The target is a VOC family protein from Nitrososphaerota. Its binding site spans several strands and the adjoining loops, and mixes aromatic and aliphatic side chains with charged ones. The binder is a 63-residue miniprotein with three helices. Every binding effect described here, like every structure, is predicted by computation rather than measured.

Target sequence: MDSVTHFEIPCRDQPKMQKFYEDVFGWKIAKLPDMDYHWVTTTDMDPDTWMPKSPGAINGGMRRKETPQDGPVIVLSVKSLDESLRTVTGSGGSIVFPKKEIGEHGYYAQVSDIEGNVLGLWQSKAHD

Starting binder sequence: RHKSPEELERIHDAAFRVLRERVGMPERQADATTSLILVAQGIRQGIADAVLAYLDERARRKQ

Here is the predicted structure of the unmutated complex.
Amino acid sequence: MDSVTHFEIPCRDQPKMQKFYEDVFGWKIAKLPDMDYHWVTTTDMDPDTWMPKSPGAINGGMRRKETPQDGPVIVLSVKSLDESLRTVTGSGGSIVFPKKEIGEHGYYAQVSDIEGNVLGLWQSKAHD
Amino acid sequence: RHKSPEELERIHDAAFRVLRERVGMPERQADATTSLILVAQGIRQGIADAVLAYLDERARRKQ
Repeated sequence: MDSVTHFEIPCRDQPKMQKFYEDVFGWKIAKLPDMDYHWVTTTDMDPDTWMPKSPGAINGGMRRKETPQDGPVIVLSVKSLDESLRTVTGSGGSIVFPKKEIGEHGYYAQVSDIEGNVLGLWQSKAHD
Repeated sequence: RHKSPEELERIHDAAFRVLRERVGMPERQADATTSLILVAQGIRQGIADAVLAYLDERARRKQ
């Protein structure tokens, strides 16, 4: 079972959106300079393992909303990106951005499901 | 929009510093997270190849 480990909220008016999520849901939001991106913390993390302290909780980001149709996006952590990509295409999905090695850290791709939702897929090289 | 390796390094280092200092992310996790965000943003901006080349070179320097 491959879990959702990251999400992204598209945002046009970032100051207002940040205030909304902070006030309503208690999120912590930190700007990443010159990236047009904010890191979103929804749960405290174990400082040693970097695992969520709340079971099932995930952290995410806020990024530029490019079109009115942009909605929240999820990223799944997968055990084998090659196998996941094979299964996606065999099941009616498609590859939007092919598998790329990200430095020494892992592999990333983007896919589309059968209804056109774009998902991120991440395979970490780090130990489980 | 085209970005130089020097500009990409400045962006990477600034974001890394925020993840380390404000978010409290361990060094390896902060580097991995910054790299992934940079790739994802590069895809949206049409500069993914430049970003990947920068990250490959960065990884080689660390070996």

In the starting complex, binder helix 1 lies along the target loop from Leu32 to Met35, and the turn that follows meets target Trp39 and Trp50. Helix 2 crosses the site, reaching target Tyr37, His105, Tyr108 and Trp122, while helix 3 runs beside the target segment from Phe97 to Glu104. Each mutation is made in the binder and compared with the running best, initially the starting design.

## Asp56Ala

Binder Asp56, in helix 3, makes only marginal contact with target Glu101. Replacing it with alanine is predicted to be beneficial, and the mutant becomes the running best. Ala56 has no persistent target contact, but binder Ala59 now rests against target Glu104. Removing a negative charge beside this acidic stretch probably relieves repulsion and lets the helix settle against it.

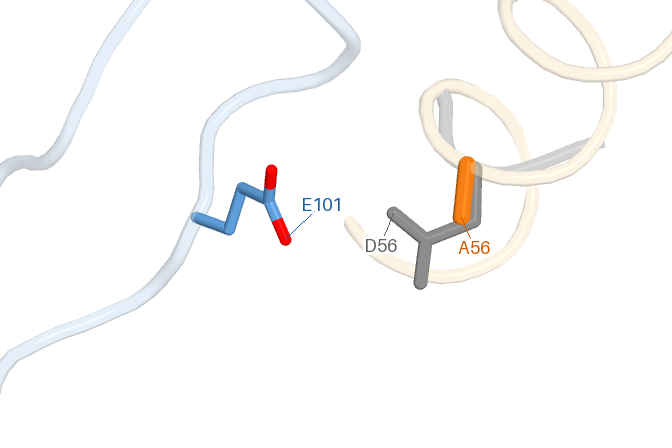
Asp56Ala beside target Glu101, with the old side chain in gray, the new one in orange and the target residue in blue. In every panel, a dashed line is a polar contact in that particular model; some don't hold up in repeat predictions, and the text doesn't count them.

## Arg10His

Histidine replaces Arg10, a helix 1 residue with no lasting target contact. The mutation is predicted to be neutral and is not kept. His10 grazes target Asp34, apparently too lightly to matter.

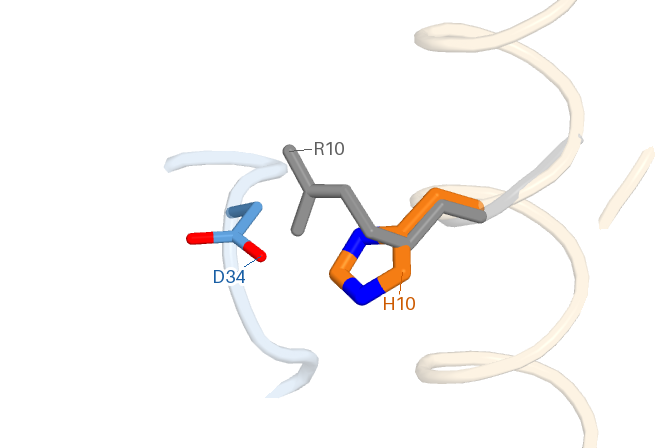
Arg10His, shown with target Asp34.

## Met25Thr

This mutant puts threonine in place of Met25, which lies against target Trp39 and Trp50 from the loop between helices 1 and 2. The result is a large predicted loss, and methionine stays. The mutant cannot be placed reliably on the target, so its contacts are unknown. A long, flexible, sulfur-containing side chain fits well against aromatic rings, and short, branched threonine probably cannot reach across both tryptophans.

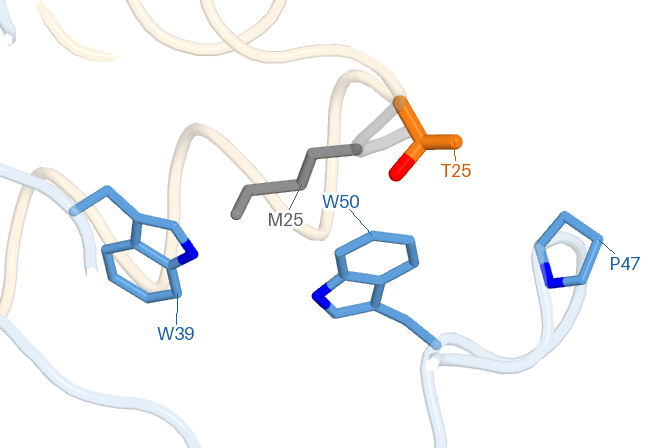
Met25Thr laid onto the earlier design's pose, with target Trp39, Pro47 and Trp50.

## Arg10Asn

Arg10, which does not steadily engage the target, is now changed to asparagine. Predicted binding is essentially unchanged, and the running best stands. Asn10 finds no partner either. Together with the histidine mutant, this suggests that neither the length nor the charge of arginine is needed here.

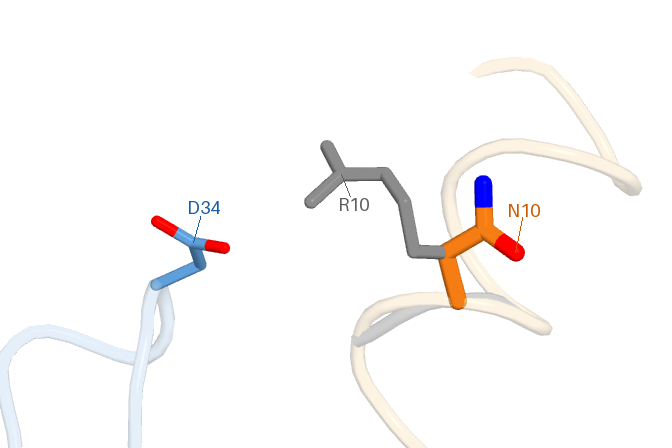
Arg10Asn, shown with target Asp34.

## Ala15Met

Ala15 in helix 1, which sits against target Leu32 and Met35, is enlarged to methionine. The mutant is a poorer predicted binder and is set aside. Met15 touches the same target residues, but contacts shift in helix 2: binder Ile37 loses target Met35, while binder Gln41 gains contact with that methionine and loses its hydrogen bond to the backbone of target Asp36. The extra bulk likely crowds a space that alanine already fills, disturbing the fit of its neighbors.

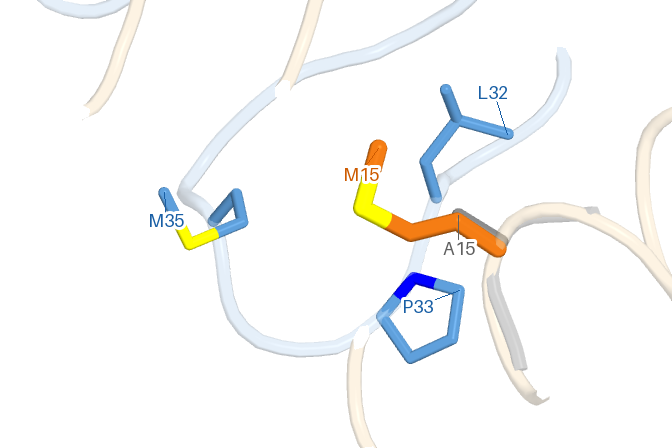
Ala15Met with target Leu32, Pro33 and Met35.

## Ile37Gln

Glutamine replaces binder Ile37, a helix 2 residue nestled among target Leu32, Met35, Tyr37 and Trp39. This is computed to be strongly unfavorable, so isoleucine is retained. No dependable model of the complex emerges. The likely cause is that a polar amide is costly to bury among these largely nonpolar side chains, where it would give up hydrogen bonds to water with little in return.

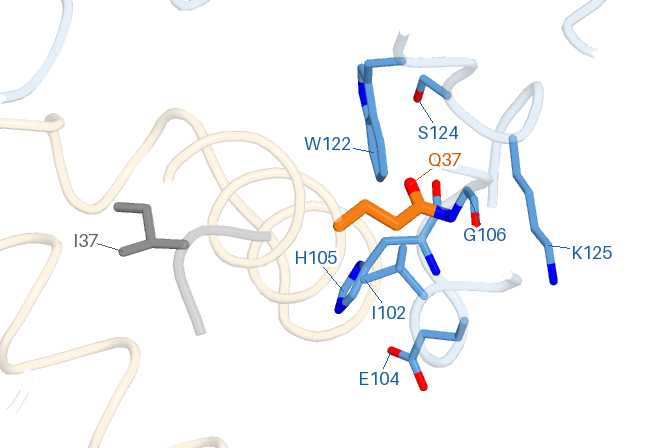
Ile37Gln laid onto the earlier design's pose, with target residues including Ile102, Glu104, His105 and Trp122.

## Ala40Met

Ala40 in helix 2 has no stable contact with the target and is mutated to methionine. The change brings a predicted gain, making Asp56Ala/Ala40Met the running best. Met40 reaches target Glu8 and Tyr108, both on strands. It appears to fill space that alanine leaves empty, adding close packing against the tyrosine and the glutamate. The same substitution is a predicted loss at position 15, which suggests that added bulk pays only where there is room for it.

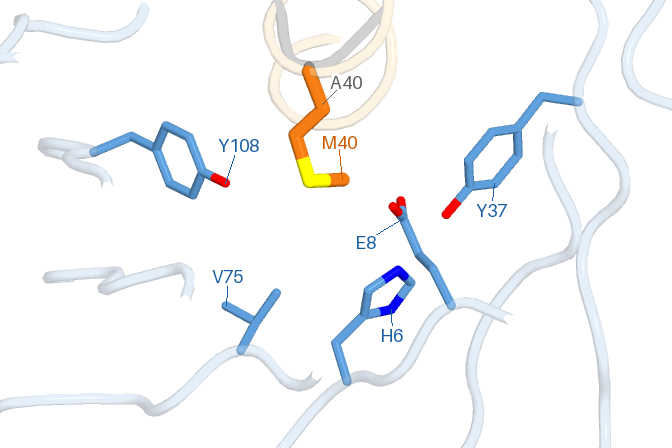
Ala40Met with target His6, Glu8, Tyr37, Val75 and Tyr108.

## Gly24Phe

Phenylalanine takes the place of Gly24, which only brushes target Trp50 from the loop after helix 1. The mutation is predicted to be highly deleterious and is discarded. The binder's position becomes uncertain, and glycine's faint contact does not explain so large an effect. Glycine permits backbone angles that other residues disfavor, so it may shape the turn that presents binder Val23, Met25 and Pro26 to the target.

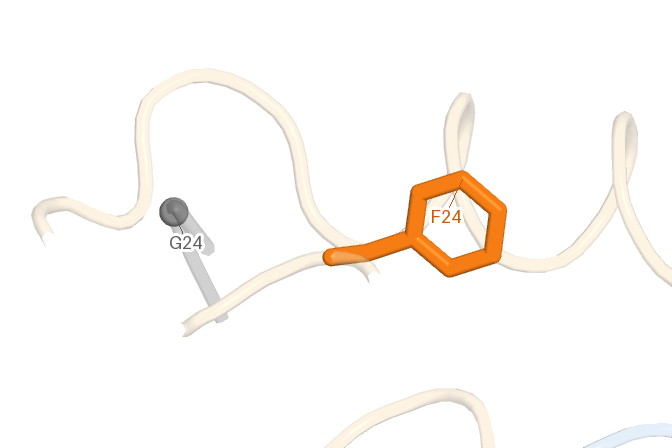
Gly24Phe laid onto the earlier design's pose, with no target residue near enough to be drawn.

## Ala32Met

Binder Ala32, in helix 2 and in contact with target His105, becomes methionine. The computed effect is neutral, and alanine remains. Met32 keeps the histidine contact and also reaches target Trp122. There seems to be room for it, but the added packing may only offset the cost of ordering a flexible side chain.

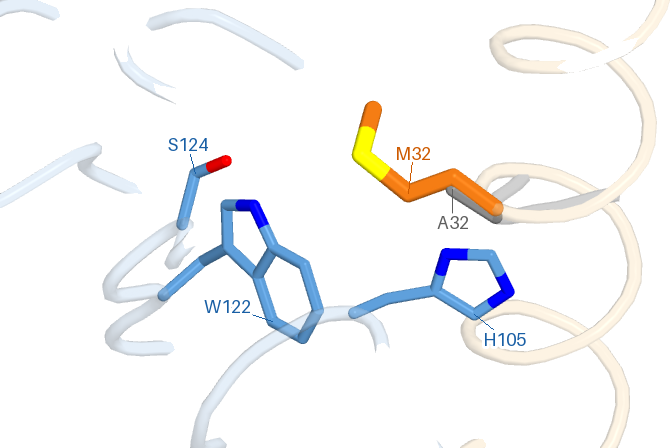
Ala32Met with target His105, Trp122 and Ser124.

## Gln41Glu

Binder Gln41, in helix 2, hydrogen-bonds to the backbone of target Met35 and Asp36 and leans on target Tyr37. Converting it to glutamate gives neither a predicted gain nor a loss, and the mutation is not adopted. Glu41 lacks the hydrogen bonds, lies against target Met35 and Tyr37, and brings its negative charge near target Glu8. In helix 1, Ile11 loses target Asp34 and Ala15 loses target Met35. These mostly adverse changes do not account for the even outcome, though they suggest that the hydrogen bonds are dispensable.

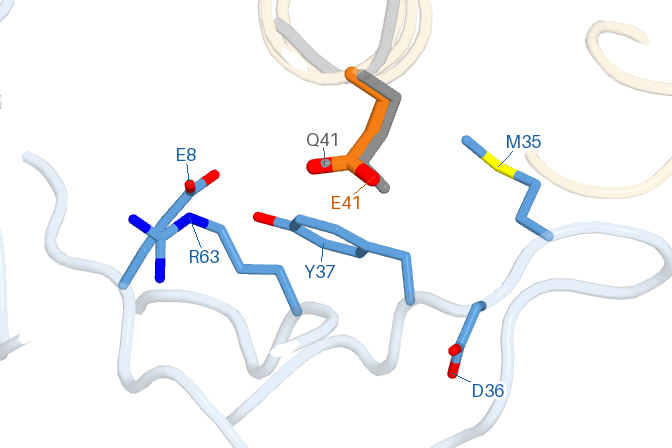
Gln41Glu with target Glu8, Met35, Asp36, Tyr37 and Arg63.

## Arg22Gln

Near the end of helix 1, Arg22 skims target Ala30 and Lys31 and is exchanged for glutamine. The mutant is an equivalent predicted binder, leaving the running best unchanged. Gln22 keeps only a faint contact with target Ala30, consistent with a peripheral position that contributes little.

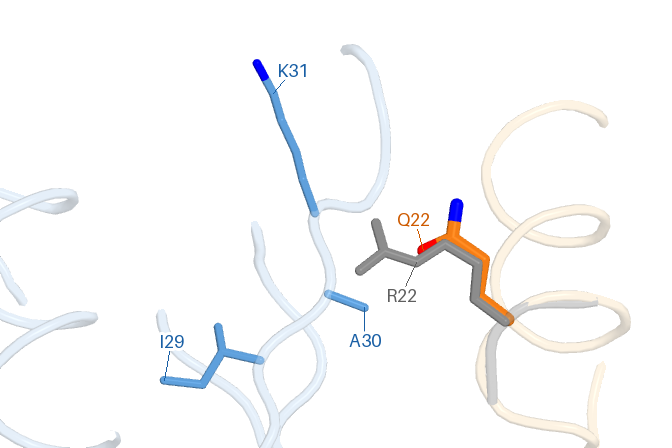
Arg22Gln with target Ile29, Ala30 and Lys31.

## Ala14Gly

This mutation removes the methyl group with which Ala14, in helix 1, meets target Pro33. It is predicted to be neutral and is not carried forward. Gly14 scarcely reaches the proline, binder Ala15 loses target Met35, and binder Arg44 switches its salt bridge from target Glu8 to Asp70. The methyl contact is probably minor, and one salt bridge may stand in for the other.

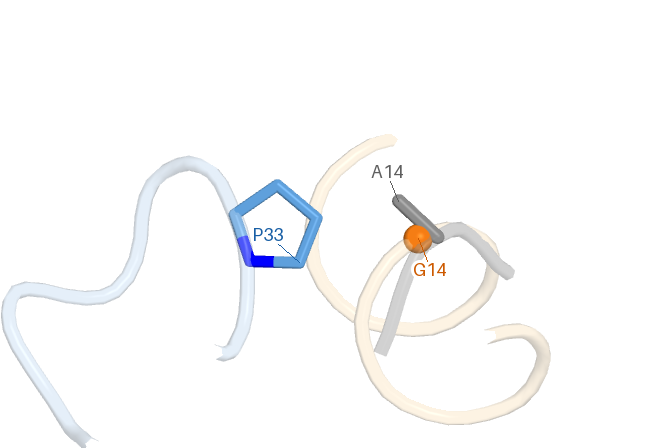
Ala14Gly beside target Pro33.

## Arg1Pro

Proline replaces Arg1, at the binder's N terminus and without a regular target partner. The computation shows no appreciable change, and arginine stays. Pro1 is likewise unengaged, and because it precedes helix 1, its rigid backbone presumably disrupts nothing.

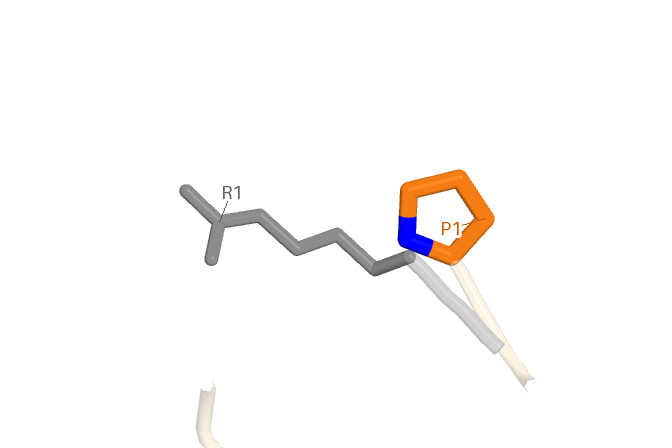
Arg1Pro, with no target residue near enough to be drawn.

## Phe16Ala

Phe16 lies in helix 1, makes no sustained target contact and is trimmed to alanine. Predicted binding holds level, so the running best is unaltered. Ala16 also stays clear of the target, while binder Arg44 trades its salt bridge with target Glu8 for a hydrogen bond to the backbone of target Arg64. The ring seems unnecessary for the modelled interface, and the contacts offer no clear link to the shift at Arg44.

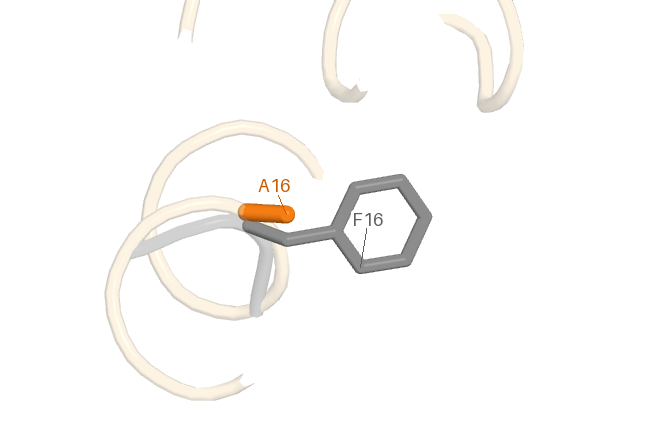
Phe16Ala, with no target residue close enough to appear.

## Ile37Gly

Glycine at binder position 37 removes the side chain that fits among target Leu32, Met35, Tyr37 and Trp39. The mutant is a far poorer predicted binder and is dropped. Its bound arrangement cannot be modelled with confidence. Glycine would leave a cavity and may also weaken helix 2. Since glutamine is also a large predicted loss here, the simplest inference is that this pocket needs nonpolar bulk.

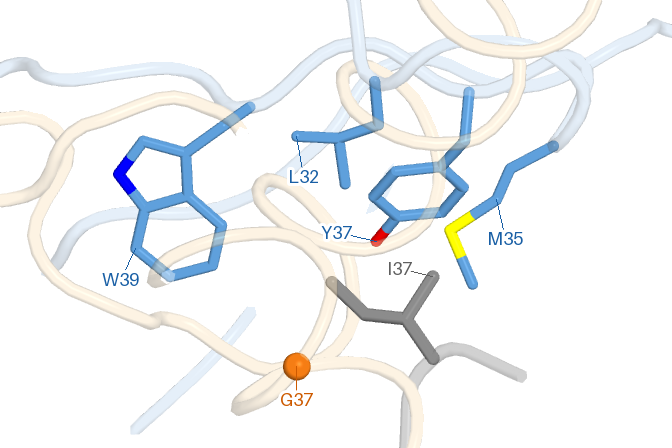
Ile37Gly laid onto the earlier design's pose, with target Leu32, Met35, Tyr37 and Trp39.

## Gln29Val

Early in helix 2, Gln29 lies against target Trp50 and is replaced by valine. The exchange is computed to be neutral, and glutamine is kept. Val29 maintains the tryptophan contact, suggesting that this spot accepts either a polar or a nonpolar side chain.

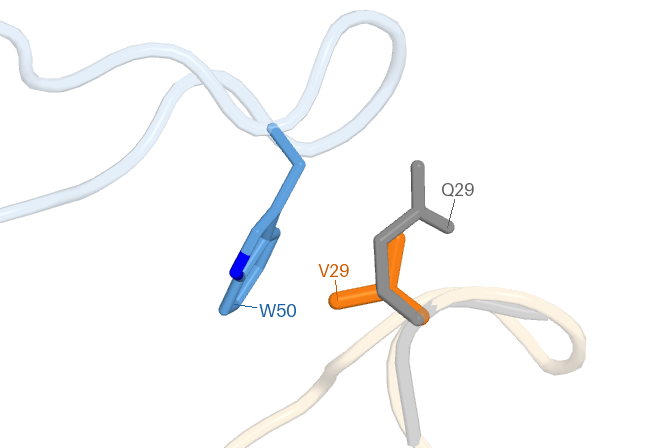
Gln29Val beside target Trp50.

## Arg44His

Histidine is substituted for Arg44 of helix 2, which forms a salt bridge with target Glu8 but also presses against the like-charged target Arg63. No predicted gain or loss follows, and the running best stands. His44 gives up the salt bridge, contacts target Arg63 and Glu66, and hydrogen-bonds to Glu66 and the backbone of target Arg64. The new bonds and reduced repulsion plausibly balance the lost ion pair.

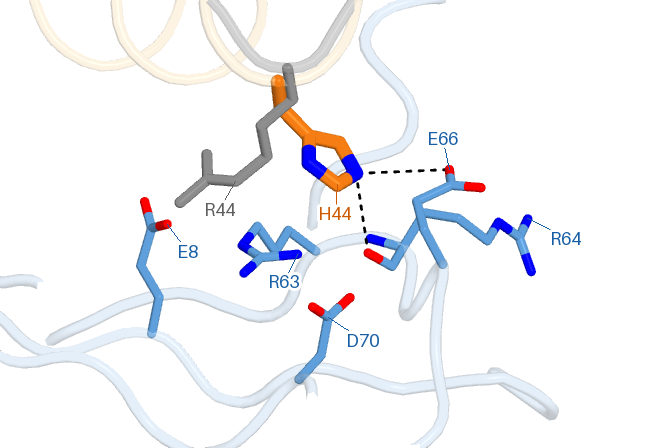
Arg44His with target Glu8, Arg63, Arg64, Glu66 and Asp70.

## Ser35Asp

Binder Ser35, a helix 2 residue in slight contact with target Ile102 and His105, is changed to aspartate. The mutation is predicted to be neutral and is not retained. Asp35 sits more firmly against target His105, but binder Ala15 loses target Met35 and binder Arg44 loses its salt bridge with target Glu8. These changes may cancel, or each may simply be small.

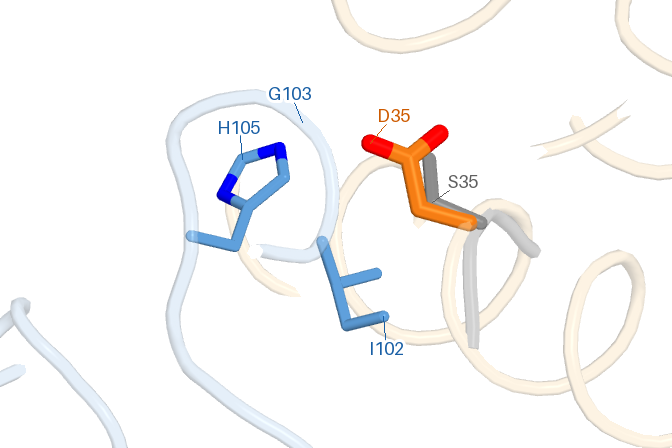
Ser35Asp with target Ile102, Gly103 and His105.

## Final design and target preferences

The best design overall is Asp56Ala/Ala40Met. It is a better predicted binder than the starting design, and its interface is modelled with confidence.

Final binder sequence: RHKSPEELERIHDAAFRVLRERVGMPERQADATTSLILVMQGIRQGIADAVLAYLAERARRKQ

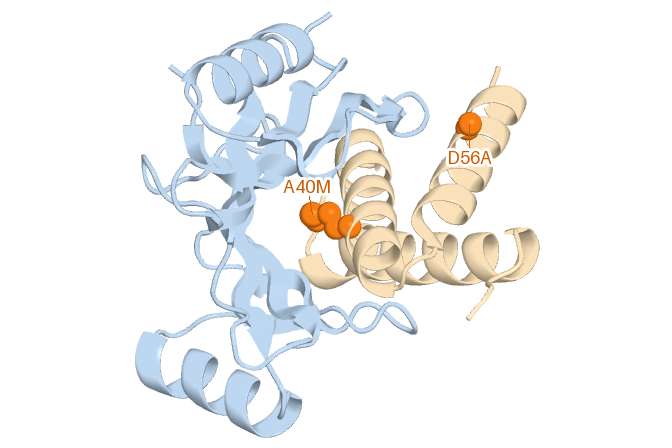
The whole final complex, with the target in pale blue, the binder in pale orange and the side chains of Met40 and Ala56 as orange spheres.

The predictions favor a binder built around well-fitted nonpolar contacts. Position 37 needs a substantial hydrophobic side chain, such as isoleucine, among target Leu32, Met35, Tyr37 and Trp39. Methionine suits position 25, against target Trp39 and Trp50, and position 40, where it reaches target Glu8 and Tyr108. Small residues are favored elsewhere: alanine at 15, glycine in the turn at 24, and alanine over aspartate at 56, near target Glu101. Binder Leu19, Leu36 and Ile43 also make nonpolar contacts, but their importance is untested.

The substitutions tried at binder positions 1, 10, 14, 16, 22, 29, 32, 35, 41 and 44 leave predicted binding about the same, even when hydrogen bonds or salt bridges change. What the predictions disfavor is a polar or missing side chain at 37, a short polar one at 25, added bulk at 15 or 24, and a negative charge at 56 beside the target's acidic stretch.